Researcher: The target is a thioredoxin domain-containing protein from Emiliania huxleyi.

Target sequence: EAIRGKIVGIYFSAAWCKPCHRFSPVLSKLRAAHEEDFVVVFVSNDRSEAEMKRFSDGKGFLRVPFTSRRRQWLHHRLAVNMVPTLVIVDGSTGEVLTSWGRAAVLRNPEGCVESWK

Starting minibinder: GPELKEPMSDEEWEAFLESITPPPLRIAYDKALAEGDLEKAYKVAGEMLKDPHFRKGFLKFLEMIAQ

Here is the predicted structure of the unmutated complex.
Amino acid sequence: EAIRGKIVGIYFSAAWCKPCHRFSPVLSKLRAAHEEDFVVVFVSNDRSEAEMKRFSDGKGFLRVPFTSRRRQWLHHRLAVNMVPTLVIVDGSTGEVLTSWGRAAVLRNPEGCVESWK
Amino acid sequence: GPELKEPMSDEEWEAFLESITPPPLRIAYDKALAEGDLEKAYKVAGEMLKDPHFRKGFLKFLEMIAQ
């Protein structure tokens, strides 16, 4: 429902991370402009659930529940060892389209979502 | 409403992961983690994500946990 058939951005980020504060508003704006076909799932690297919620509130992101095993599982399976990282997944097939989604958003904010379809 | 709204227990979650992972890849992944070889574990995880069956399970996992 929330992710099926959409382009899915799995966003690894945290409140303690300065580049994350610069990128998160850009990503939030992109999500809002593409609500019909782009969804962001936030994977927090914050130290507490309160920080996770405070950092992500109002941005329109879905969140992976604050548990160390499930968030860590995504880090391991998607080979993500730094923040911010945006991994783009095809919500129809589960295919990882790119692990360089942040660069793609910054380089082509107006066309990147369409390019992933 | 959404299916599987309750968080899965760790045991249920682990069983789900086993059910969607091709056995040779699961064995290799578990061995790499037990050895502390994160780079090898990452490589094996990449092979899992090439499998269409694993991909469908991965999507189901995301649907269960995204809020």

Modeller: All structures and effects on binding here are computational predictions, not measurements.

Researcher: What does F58I do in the first trial?

Modeller: It is predicted to weaken binding sharply. The binder's Phe58, on helix 4, rests against the target's Trp73, Leu74, Leu78 and Val89. With isoleucine, no reliable complex emerges, suggesting that this hydrophobic patch needs a larger side chain.

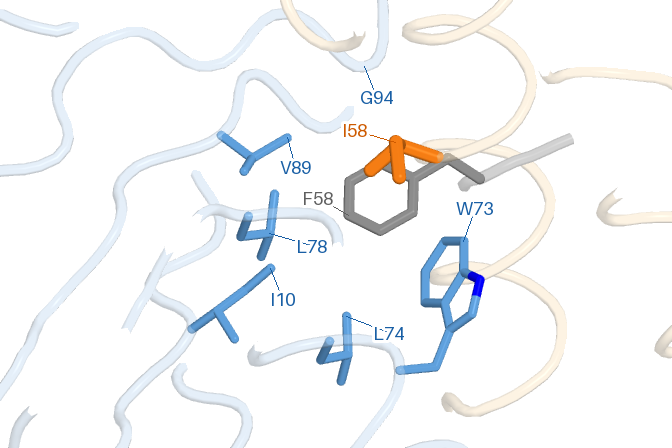
F58I near the target's Trp73, Leu74 and Leu78, with the old side chain gray, the new one orange and target residues blue. These views use one predicted model apiece and draw its polar contacts as dashes; only those that persist from model to model count as bonds in the text.

Researcher: And D10L?

Modeller: Predicted binding weakens. Asp10, on the binder's helix 1, forms a salt bridge with the target's Arg69. Leucine still touches that arginine but cannot pair with its charge, which probably explains the loss.

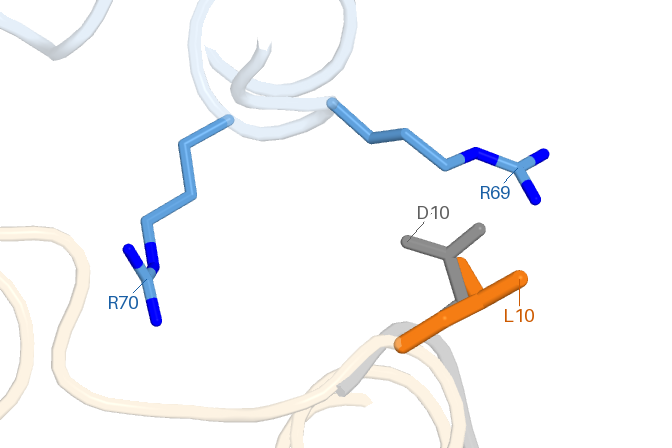
D10L beside the target's Arg69 and Arg70.

Researcher: What about L49I?

Modeller: The model predicts much weaker binding, with no dependable placement of the binder. Its Leu49, on helix 3, only grazes the target's Arg77, Leu78 and Val96, so the contacts don't explain so large an effect.

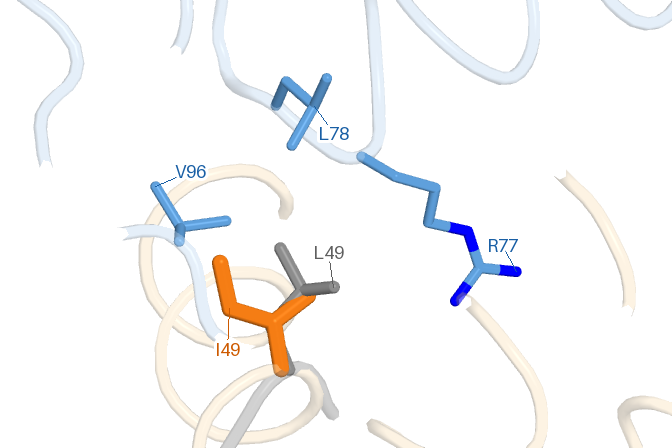
L49I with the target's Arg77, Leu78 and Val96.

Researcher: How does E14L/F58I fare?

Modeller: It is predicted to weaken binding greatly, leaving the arrangement uncertain. Leucine cannot keep Glu14's salt bridge to the target's Arg69, but F58I alone did similar damage, so E14L's share is unknown.

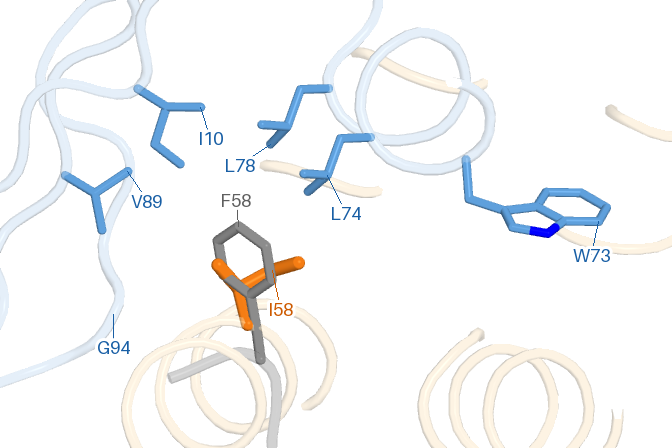
F58I among the target's Ile10, Trp73, Leu74 and Leu78.

Researcher: And L17A/F54I/L62I?

Modeller: Predicted binding falls steeply, and no trustworthy complex forms. The binder's Leu17 and Phe54 lie against the target's Trp73, and its Leu62 against the target's Ile10. Shrinking or reshaping these side chains may spoil the hydrophobic fit, though no single swap can be blamed.

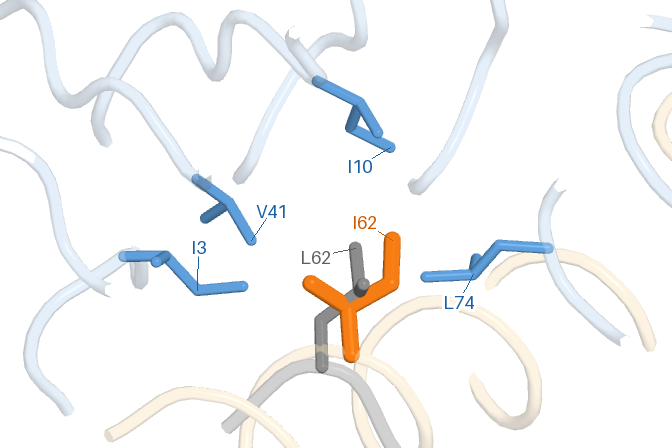
L62I near the target's Ile3, Ile10, Val41 and Leu74.

Researcher: What happens with W13Q/L49R?

Modeller: The pair is predicted to strengthen binding and becomes the template for further swaps. Trp13 touched the target's Arg70 and Trp73; glutamine keeps only Arg70. Where Leu49 made glancing contact, arginine hydrogen-bonds to the backbone of the target's Arg77 and leans on Leu78. The binder's Phe58 also reaches the target's Ile10. The new hydrogen bond may help, but neither swap is tested alone.

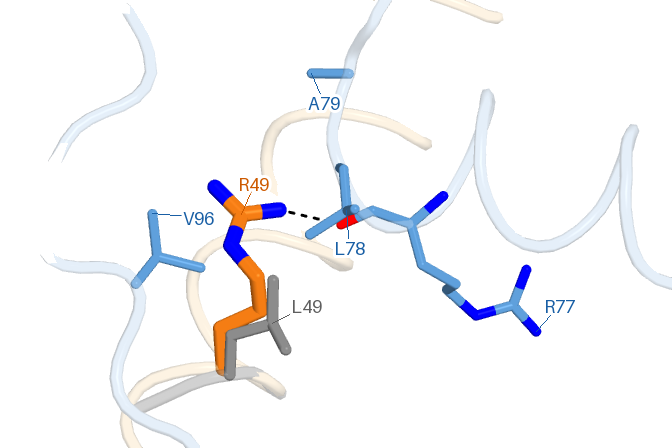
L49R with the target's Arg77, Leu78, Ala79 and Val96.

Researcher: What about D10E/E14D/M64Y?

Modeller: Binding is predicted to strengthen, so all three enter the template. Asp10 had only brushed the target's Arg69 and Arg70 in the previous template. The longer glutamate forms salt bridges with both and hydrogen-bonds to Arg70's backbone. Asp14 keeps Glu14's salt bridges to those arginines, and neither residue at binder position 64 makes steady contact. Better reach at position 10 is a plausible, unisolated cause.

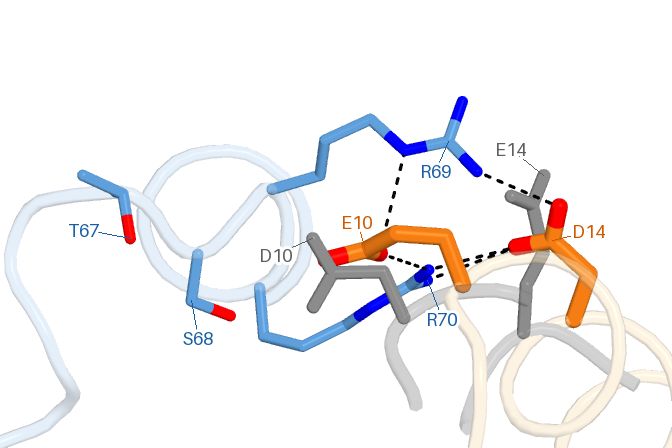
D10E and E14D facing the target's Arg69 and Arg70.

Researcher: And Y42F/F58L/L62K?

Modeller: Far weaker binding is predicted, without a credible docking. The binder's Tyr42, which meets the target's His76 and Ala79, loses its hydroxyl. Its Phe58 loses the ring, and Lys62 brings charge to where leucine met the target's Ile10. Any could contribute.

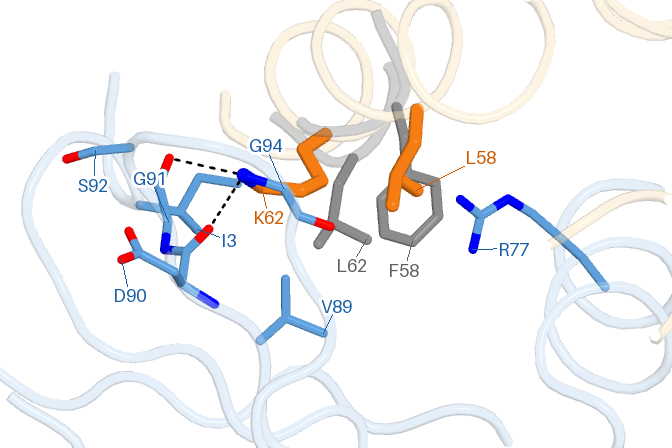
F58L and L62K, with the target's Ile3, Arg77, Val89 and Gly94.

Researcher: What does Q13M/I65L do?

Modeller: It weakens predicted binding, and the template stays. Methionine touches the target's Arg70 but gives up Gln13's hydrogen bond to it. The binder's Ile65 nestled against the target's Val64, Pro65 and Arg70, whereas leucine just skims Arg70. These losses seem to outweigh new aromatic contacts with the target's Trp73.

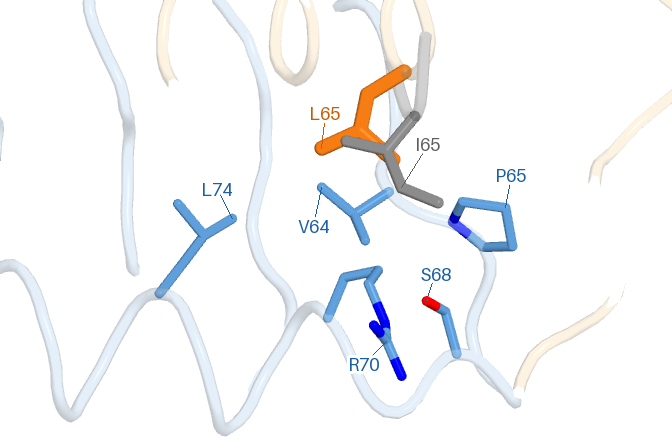
I65L beside the target's Val64, Pro65 and Arg70.

Researcher: How about D14Q/R55K/L62V?

Modeller: This set is predicted to weaken binding. Gln14 replaces salt bridges to the target's Arg69 and Arg70 with a hydrogen bond to Arg70. Lys55 preserves arginine's contacts with the target's Gly94 and Glu95, while the shorter Val62 touches the target's Ile3 instead of Ile10. Lost charge or lost bulk could be responsible.

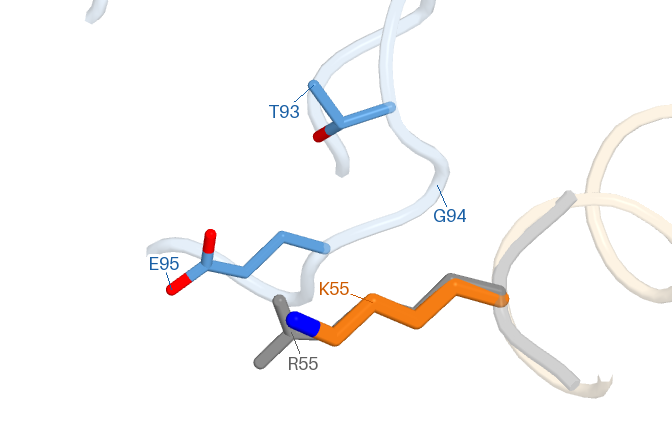
R55K next to the target's Thr93, Gly94 and Glu95.

Researcher: And A45I/L59E?

Modeller: The prediction is a large weakening of binding, with no convincing complex. The binder's small Ala45 sits against the target's Arg77, where isoleucine may be crowded. Its Leu59 covers the target's Gly91, Ser92 and Gly94, where a charged glutamate may be costly to bury.

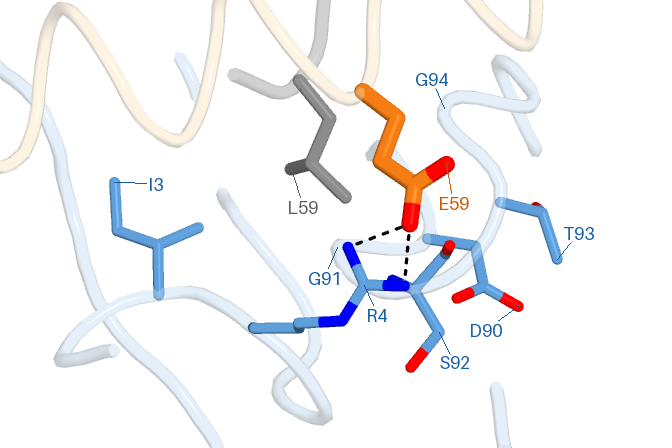
L59E by the target's Gly91, Ser92 and Gly94.

Researcher: What about L17K?

Modeller: Predicted binding drops heavily, and the binder's position becomes uncertain. Its Leu17 contacts the target's Arg70 and Trp73. Lysine probably fits poorly because it trades a branched hydrophobic side chain for positive charge beside an arginine.

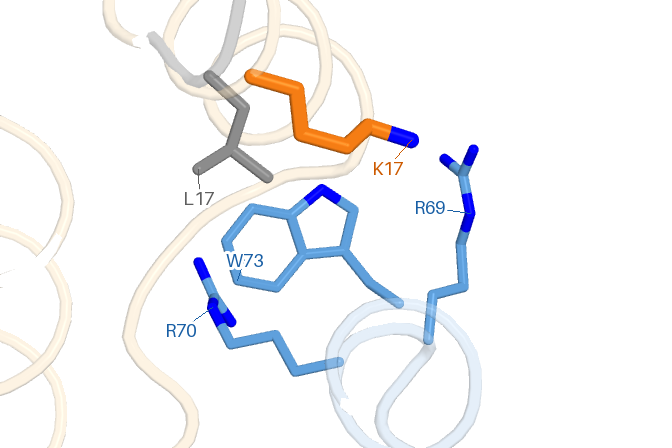
L17K with the target's Arg69, Arg70 and Trp73.

Researcher: And F54Y?

Modeller: This swap is predicted to strengthen binding and joins the template. Phe54, on the binder's helix 4, hardly reached the target's Trp73. Tyrosine adds a hydroxyl and hydrogen-bonds to the target's Arg77, likely helping to anchor the helix. The binder's Phe61 and Leu62 also gain contact with the target's Trp73 and Leu74, respectively, although some contacts elsewhere lapse.

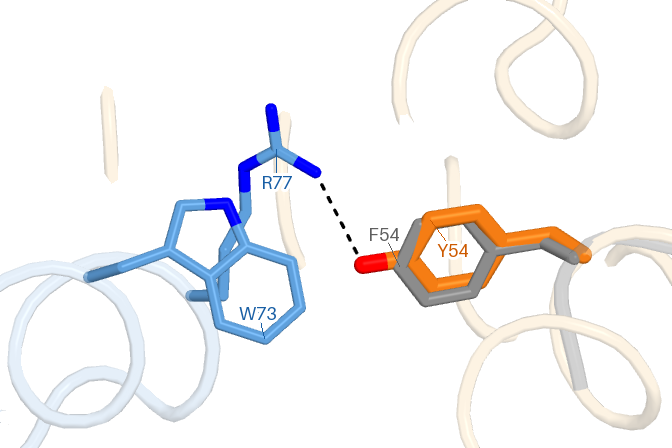
F54Y alongside the target's Trp73 and Arg77.

Researcher: What happens with D14F?

Modeller: Binding is predicted to weaken. Phenylalanine lies against the target's Arg69 but forfeits Asp14's salt bridge with Arg70, and the binder's Tyr54 loses its hydrogen bond. Charge pairing apparently suits this spot better than a ring.

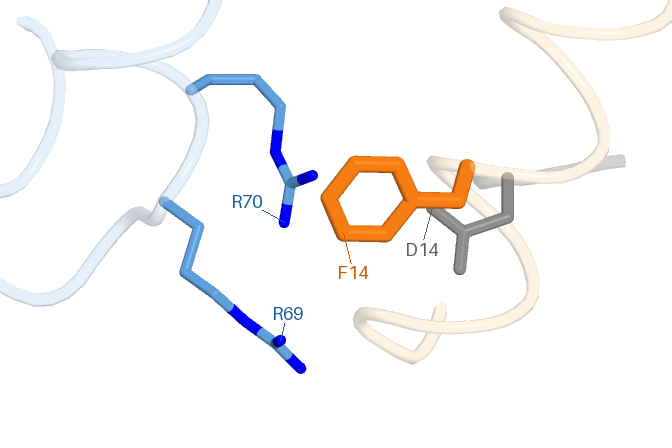
D14F near the target's Arg69 and Arg70.

Researcher: How does Q13E/L17M/Q67E fare?

Modeller: Weaker binding is predicted. Glu13 replaces a hydrogen bond to the target's Arg70 with salt bridges to Arg69 and Arg70, but the binder's Glu10 loses its own bridge to Arg70. Met17 still meets the target's Trp73, and Glu67 keeps the contacts with the target's Arg63 and Pro65. The acids may be competing, though the cause isn't isolated.

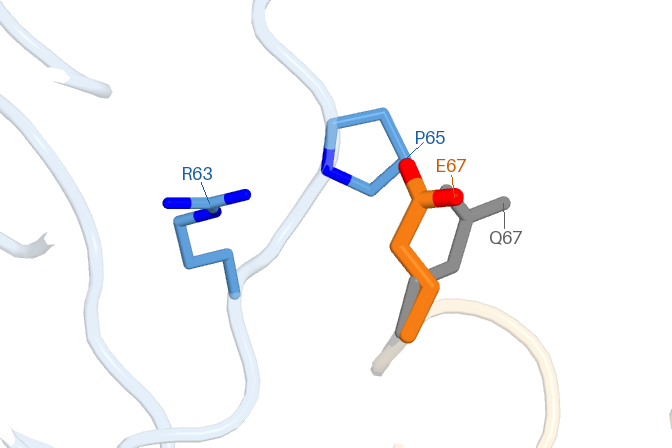
Q67E beside the target's Arg63 and Pro65.

Researcher: And T21Y?

Modeller: It is predicted to weaken binding substantially. The binder's loop residue Thr21 only grazed the target's Arg77; tyrosine presses against Trp73 and Arg77 and hydrogen-bonds to the latter. However, the binder's Met48 and Tyr54 lose their hold on Arg77, and its Tyr42 leaves the target's His76. The added ring seems to displace more useful contacts.

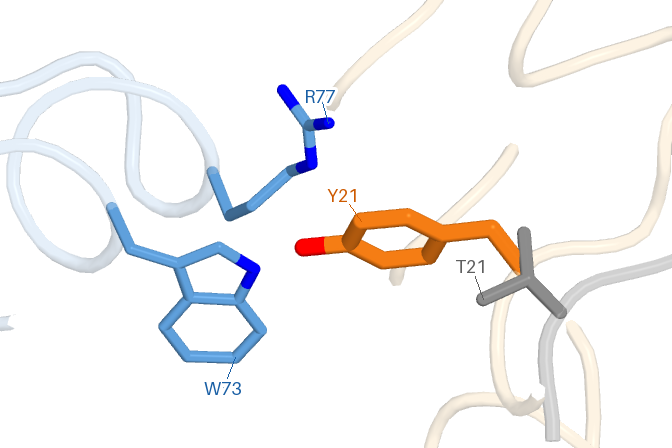
T21Y against the target's Trp73 and Arg77.

Researcher: Which design is best overall?

Modeller: The template carrying D10E/W13Q/E14D/L49R/F54Y/M64Y, which has a confidently modelled interface and is predicted to bind far more strongly than the start.

Final sequence: GPELKEPMSEEEQDAFLESITPPPLRIAYDKALAEGDLEKAYKVAGEMRKDPHYRKGFLKFLEYIAQ

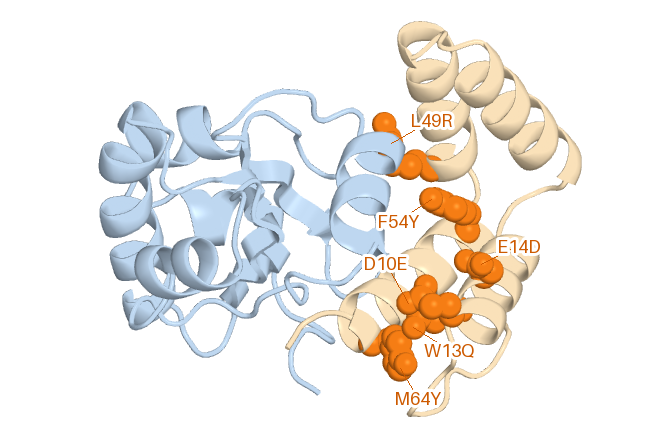
The final complex, with the target pale blue, the binder pale orange and side chains that differ from the start as orange spheres.

Researcher: What does this target want from a binder?

Modeller: The predictions favor a hydrophobic center with well-placed polar partners around it. At the center, the binder's aromatic Phe58, with Leu17, Phe61 and Leu62, covers the target's Ile10, Trp73, Leu74 and Leu78. The binder's Leu59 and Ile65 extend that packing.

Near the target's Arg69 and Arg70, the favored arrangement is acids at binder positions 10 and 14, with neutral glutamine at 13. Around the target's Arg77, it is a small Ala45 and hydrogen bonds from Tyr54 to that residue and from Arg49 to its backbone. Several of these preferences come from combined swaps and are less certain.

The predictions argue against shrinking the binder's Phe58, replacing those acids with hydrophobic residues, putting lysine at 17 or isoleucine at 49, and crowding the target's Arg77 with a ring at 21. Extra contacts do not reliably improve predicted binding when they displace existing ones.